# Tuning a minibinder against a bacterial CBS domain protein

The starting design is a 94-residue minibinder that lays its fourth and fifth helices against a largely helical patch of its target, a bacterial CBS domain-containing protein.

Starting design: GIYKKFKKKYKNMSHKELKEELKKLLKELKSGDNNEEEEREIIEEMKAVMMLLVDMSKFSPFDKRILKYFLGDGDGDITLEELEVLVKVILKKQ

Target: MLKARDIMTVDVHTVSMETSVEELARLFVKTKVSAMPVVDDEGMLQGIVTETDLVSQDQALHIPTVVSLFDWVVYLESEDRFAEQVRKMTARLVQEICTRDVATCTPDAPVSEIVSLMLDKGIHMVPVVDKGKLLGVVARLDIIRSMEL

All structures and effects on binding here come from computational prediction, not measurement.

On binder helix 4, Phe62, Ile66, Leu67, Tyr69 and Phe70 cover a mostly nonpolar surface that includes the target's Val115, Leu119, Ile143, Ile144 and Met147. On helix 5, Val85, Leu86 and Val89 extend this packing, while Glu81 and Lys88 form salt bridges with the target's Arg145 and Glu148, respectively. Each trial makes substitutions in the parent, the best binder design so far, and is compared with it.

## 1. What do D63E, D77E and E82Q do?

Predicted affinity decreases sharply. In the parent, Glu82 rests on target Leu141, Asp63 grazes target Met147, and Asp77 has no steady partner. The variant cannot be placed reliably. Losing a negative charge near target Arg140 may matter, but that substitution is not isolated.

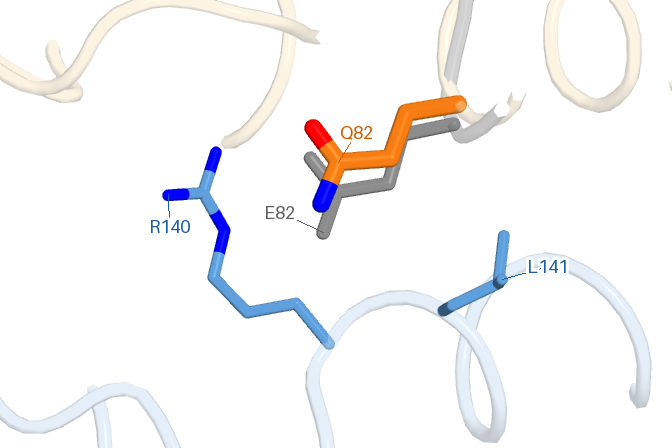
E82Q, with the old side chain in gray, the new one in orange, and target Arg140 and Leu141 in blue. Only one of the repeated predictions is pictured each time, with dashes for its possible hydrogen bonds; only those that persist from model to model count as bonds in the text.

## 2. How does the design respond to I66V and D77Q?

Predicted binding is about the same, and the parent stays. Although one carbon shorter, Val66 keeps isoleucine's contacts with target Val115 and Met147, and binder Phe62 now reaches Val115 too. Loop position 77 remains unengaged.

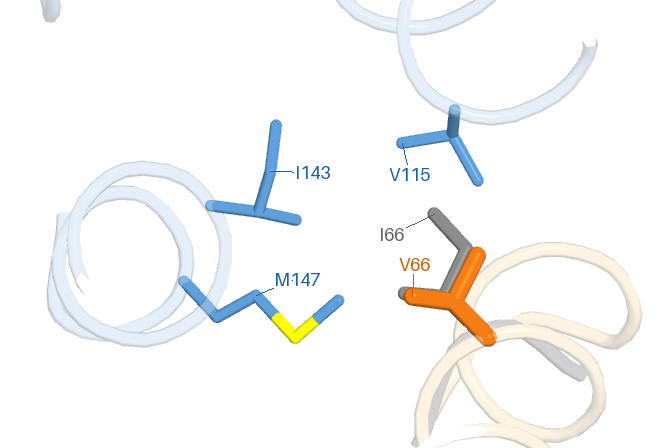
I66V beside target Val115, Ile143 and Met147.

## 3. What follows from F70Y and E82D?

The variant is predicted to bind far more weakly, with no dependable pose. The parent's Phe70 nestles against target Arg140, Ile143 and Ile144, where an added hydroxyl may be costly to bury. Shortening Glu82, which touches target Leu141, could also contribute.

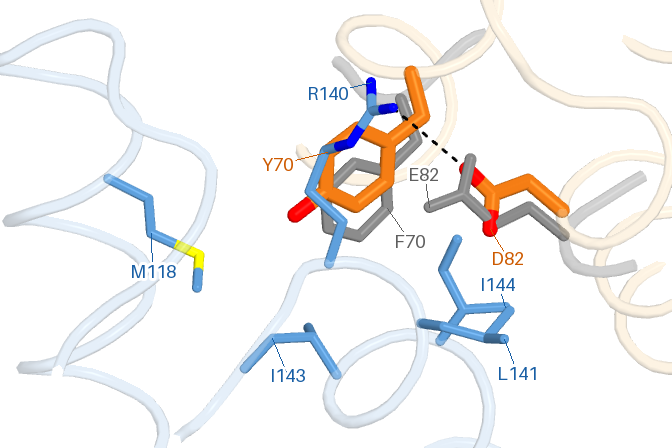
F70Y and E82D among target Met118, Arg140, Leu141, Ile143 and Ile144.

## 4. What happens with F70L and K92N?

The pair is predicted to be harmless but brings no gain, so it is not kept. Leu70 holds on to target Arg140 and Ile144 but loses Ile143, and Asn92 gives up a faint contact with target Glu148. Binder Asp77 gains a backbone hydrogen bond to Arg140. A smaller hydrophobic side chain seems acceptable at position 70.

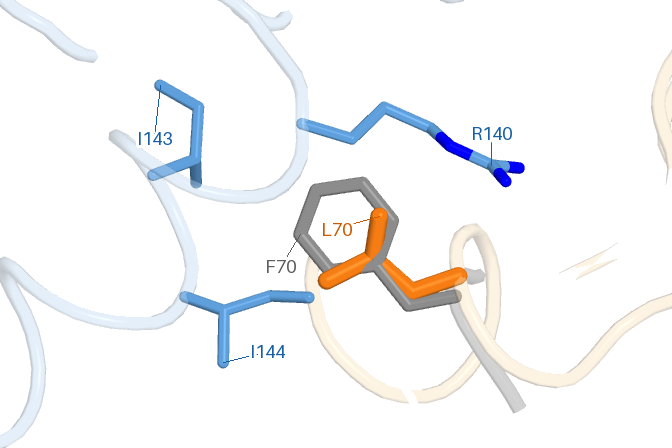
F70L with target Arg140, Ile143 and Ile144.

## 5. How do F70N, E81A and V89N fare?

The predicted effect is strongly negative. Small polar asparagines replace two nonpolar side chains, Phe70 against target Ile143 and Ile144, and Val89 against target Met147 and Glu148. Alanine also cannot make Glu81's salt bridge to target Arg145. Any of these losses could explain why no clear pose emerges.

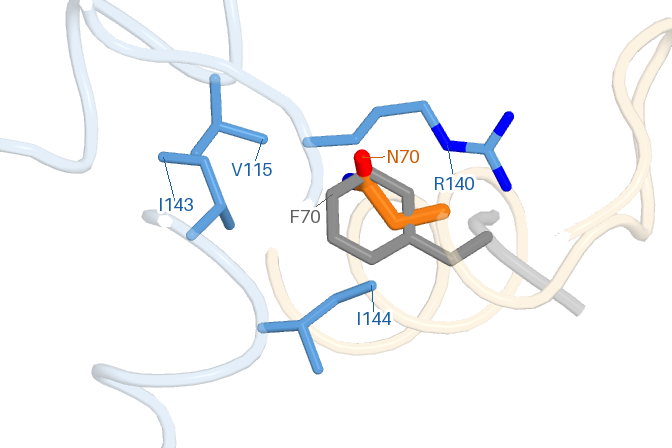
F70N near target Val115, Arg140, Ile143 and Ile144.

## 6. What comes of V89Y and K93M?

This design is predicted to bind worse, and its placement is uncertain. In the parent, Val89 sits against target Met147 and Glu148, while Lys93 only brushes Met147. Tyrosine may be too bulky for valine's place, though the two substitutions cannot be separated.

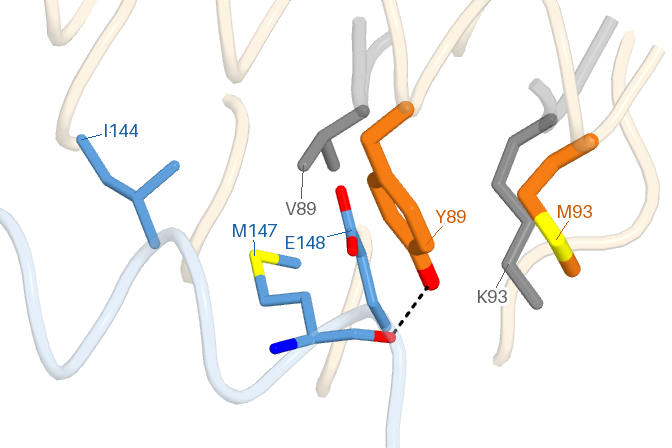
V89Y and K93M alongside target Ile144, Met147 and Glu148.

## 7. What if L67F accompanies F70Y?

Predicted affinity decreases. Leu67, which lies on target Met147, grows into a ring, and Phe70 again gains a hydroxyl beside the target's isoleucines. Neither design carrying Tyr70 has a reliable pose, which casts suspicion on the hydroxyl without isolating it.

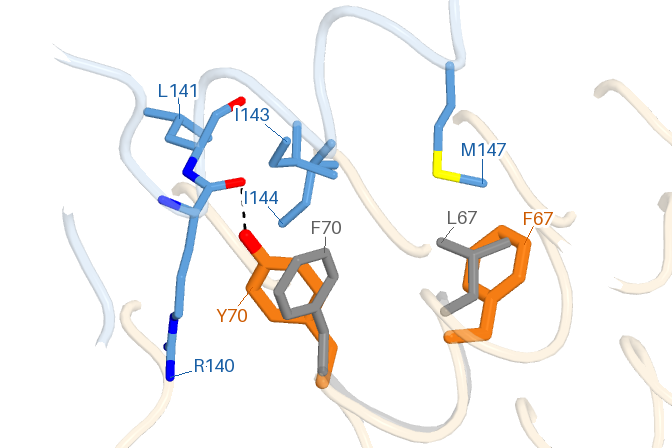
F70Y and L67F with target Arg140, Leu141, Ile143, Ile144 and Met147.

## 8. What is the effect of D63L and V85D?

Together they are predicted to be harmful. Asp63 is peripheral, but Val85 lies against target Leu141, Ile144 and Arg145. No trustworthy pose is found, plausibly because a carboxylate sheds water poorly beside the two nonpolar residues, even with an arginine nearby.

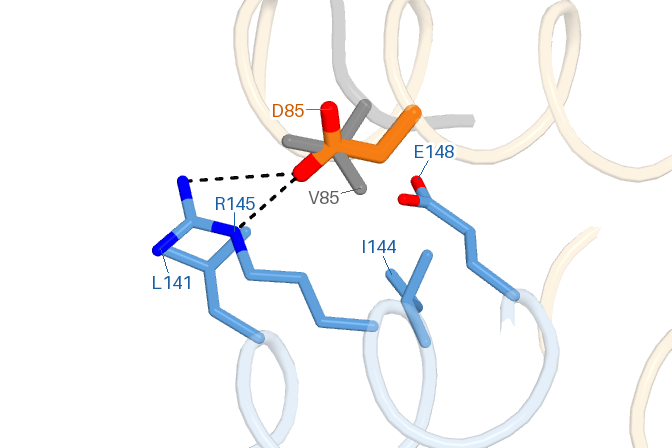
V85D amid target Leu141, Ile144, Arg145 and Glu148.

## 9. Where do V85E and L86D lead?

Predicted affinity drops steeply, leaving no convincing pose. The parent's Val85 and Leu86 both cover target Ile144. Two acids here would probably trade hydrophobic packing for partly buried charge.

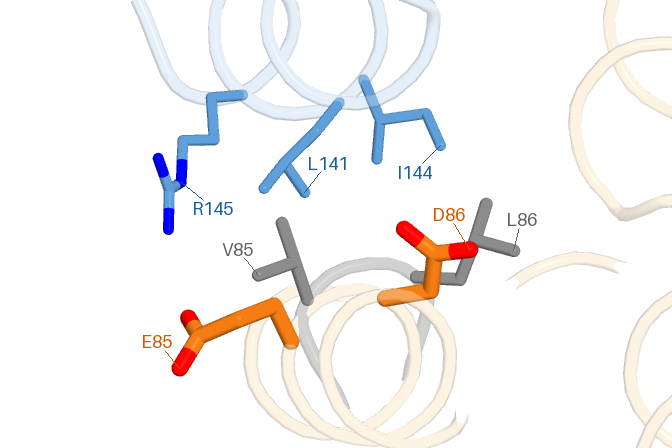
V85E and L86D laid onto the parent's pose, with target Leu141, Ile144 and Arg145.

## 10. What do G76N and L86M bring?

The variant is predicted to bind better and becomes the parent. Met86 meets target Ile144 as leucine does, and position 76 has no steady partner before or after, so the contacts do not explain the gain. Flexible, nonpolar methionine may fit more closely, or asparagine may alter the loop.

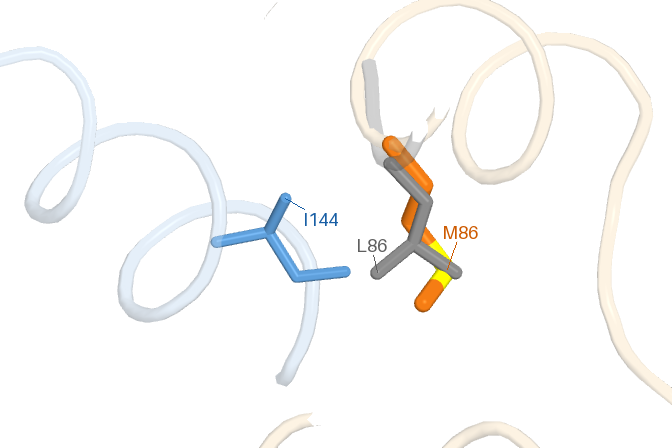
L86M next to target Ile144.

## 11. How do E82I, M86Y and K92A play out?

The predicted effect is heavily negative, and the pose is unresolved. In this parent, Glu82 forms a salt bridge with target Arg140, which isoleucine cannot replace. Tyrosine may also crowd target Ile144, where Met86 fits. Lys92 has no steady contact to lose.

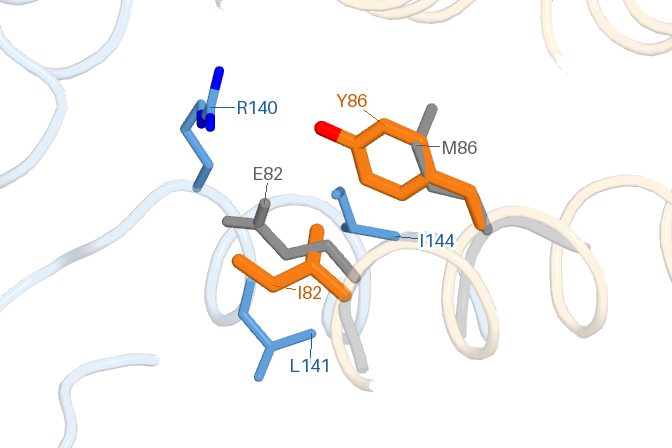
E82I and M86Y overlaid on the parent's pose, near target Arg140, Leu141 and Ile144.

## 12. What results from I66T and I78L?

Predicted affinity increases, and both substitutions are carried forward. Thr66 keeps the contacts with target Val115 and Met147, while position 78 still only skims target Arg140. Binder Phe62 picks up Val115, but it does so in trial 2 without benefit, so the cause remains unclear.

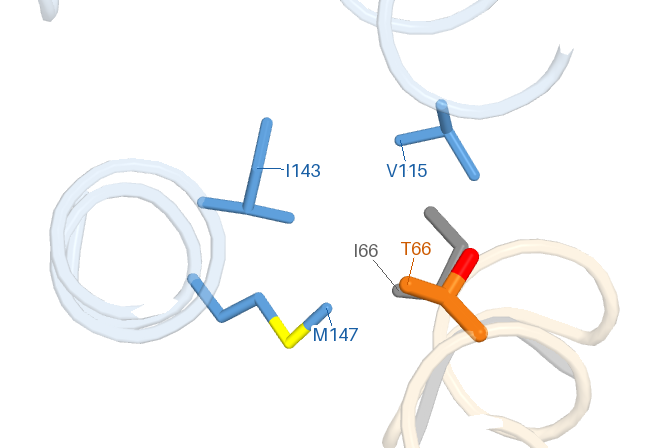
I66T facing target Val115, Ile143 and Met147.

## 13. What about F70R and V89A?

The design is predicted to bind much worse and cannot be positioned with confidence. Arginine brings positive charge to where Phe70 touches target Met118, Arg140, Ile143 and Ile144, a likely mismatch with nonpolar and positive neighbors alike. Alanine offers less surface than Val89 to target Ile144, Met147 and Glu148.

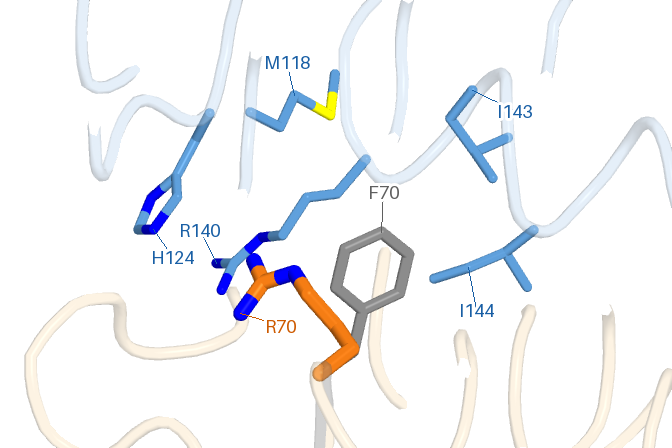
F70R laid onto the parent's pose, among target Met118, His124, Arg140, Ile143 and Ile144.

## 14. How does the design take Y69H and E82R?

The pair is predicted to be very harmful. Reversing Glu82's charge would turn its attraction to target Arg140 into repulsion, and histidine may cover target Leu119 less well than Tyr69. Without a reliable pose, both explanations are inferences.

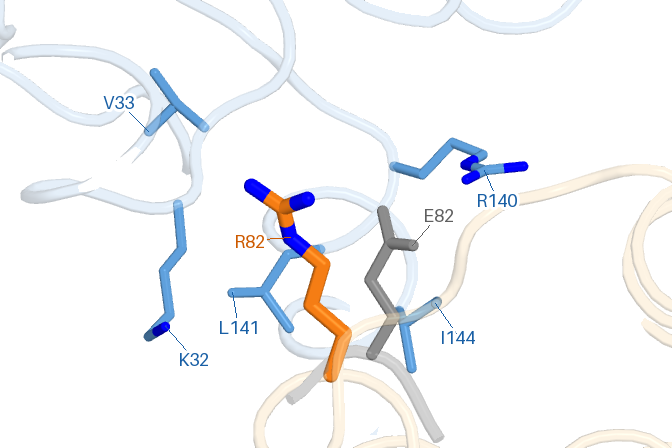
E82R overlaid on the parent's pose, with target Lys32, Val33, Arg140, Leu141 and Ile144.

## 15. What do E81I, E82D and V85A do together?

Predicted affinity is essentially unchanged, and the parent is retained. Ile81 still touches target Leu141 but loses the salt bridge to target Arg145, and Ala85 makes only glancing contacts. Asp82 slips off Leu141 yet keeps the bridge to target Arg140, against which binder Leu78 now settles. This suggests that charge matters more at position 82 than at 81.

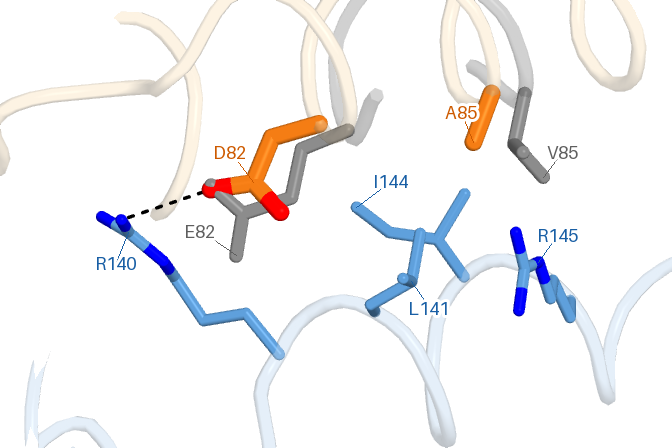
E82D and V85A beside target Arg140, Leu141, Ile144 and Arg145.

## 16. What happens with F62N, M86Q and K93F?

The variant is predicted to bind more weakly. Asn62 loses the ring's contacts with target Ser112 and Val115, polar Gln86 stays on target Ile144, and position 93 still hardly reaches target Met147. Target Arg140 loses its hydrogen bond to Asp77 and its packing with Glu82, while Lys92 takes over Lys88's bridge to target Glu148. Reduced nonpolar coverage is one plausible cause.

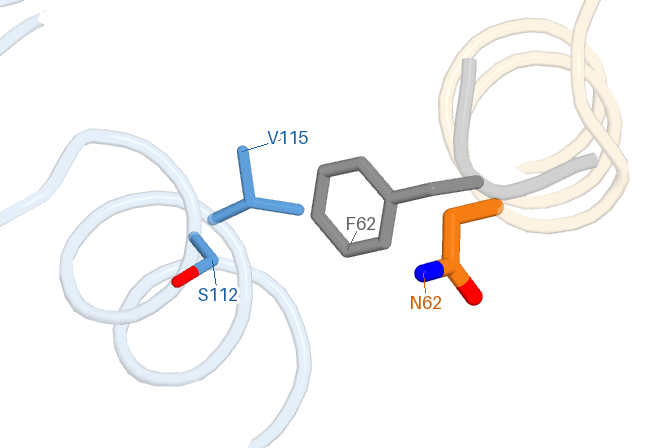
F62N by target Ser112 and Val115.

## 17. How do F70W, V85A and K88Q fare?

This design is predicted to bind more tightly and becomes the parent. Trp70 keeps phenylalanine's partners and adds target Leu119. Ala85 makes only light contact, and Gln88 gives up the bridge to target Glu148.

Elsewhere, binder Leu78, Glu82 and Lys92 gain packing against target Arg140, Ile144 and Glu148, respectively. Binder Phe59 and Val89 leave target Met147, and Asn76 loses a hydrogen bond to target His124. The broader ring may outweigh these losses, although no trial tests it alone.

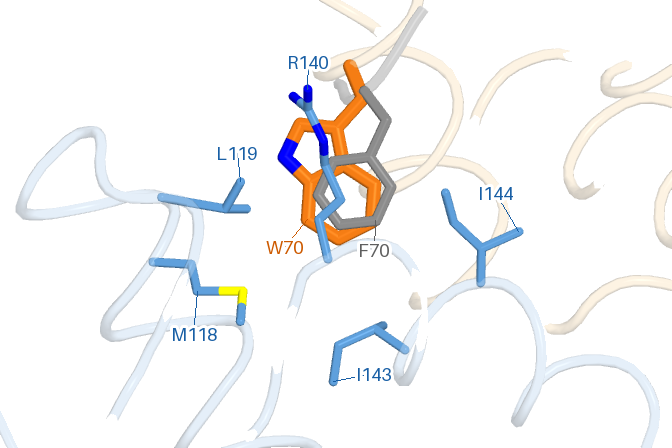
F70W among target Met118, Leu119, Arg140, Ile143 and Ile144.

## 18. What follows from E81Q and E82K?

Predicted affinity decreases greatly, and the parent stands. Its Glu81 and Glu82 pair with target Arg145 and Arg140. The variant, which has no clear pose, removes both acids and probably sets a repelling lysine beside Arg140.

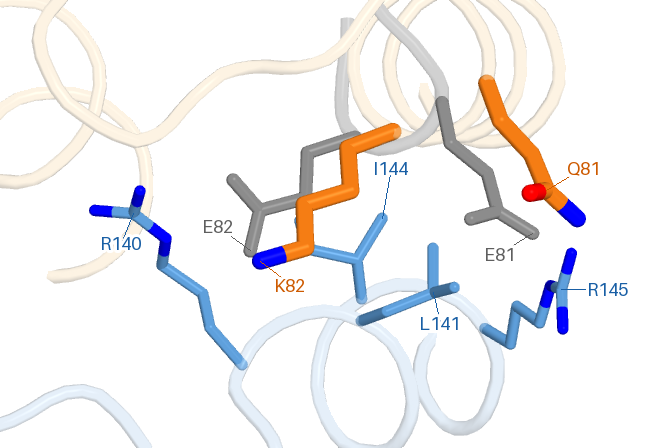
E82K and E81Q laid onto the parent's pose, with target Arg140, Leu141, Ile144 and Arg145.

## The resulting design

The best design comes from trial 17 and carries I66T, F70W, G76N, I78L, V85A, L86M and K88Q. It is predicted to bind far better than the starting design, with a confidently modelled interface.

Final design: GIYKKFKKKYKNMSHKELKEELKKLLKELKSGDNNEEEEREIIEEMKAVMMLLVDMSKFSPFDKRTLKYWLGDGDNDLTLEELEAMVQVILKKQ

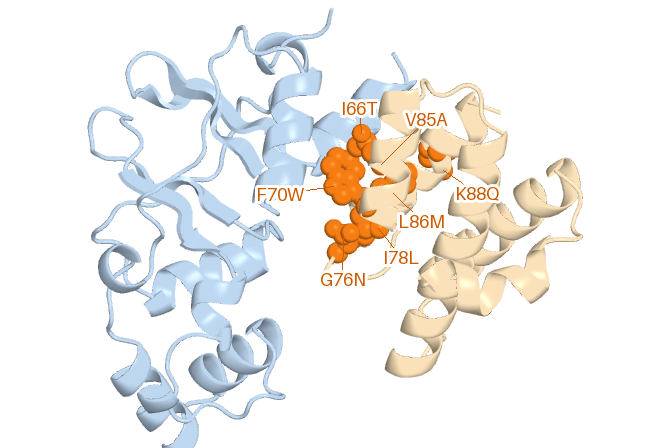
The whole final complex, with the target in pale blue, the binder in pale orange, and side chains that differ from the start as orange spheres.

## What this target wants from a binder

Because every trial combines substitutions, preferences at single positions are inferred. The predictions favor a hydrophobic anchor at binder position 70, with tryptophan reaching from target Met118 and Leu119 across to Ile143 and Ile144. They also favor an acid at 82 to pair with target Arg140, which binder loop residues Asn76, Asp77 and Leu78 help to surround.

Around this center, the favored designs keep aromatic rings at binder positions 62 and 69, leucine at 67, flexible nonpolar methionine at 86 and compact valine at 89. Position 66 accepts isoleucine, valine or threonine, and 85 accepts valine or alanine. The salt bridges from 81 and 88 each appear dispensable.

The predictions argue against tyrosine, asparagine or arginine at 70, neutral or positive side chains at 82, acids at 85, polar or bulky residues at 86, and moving away from valine at 89.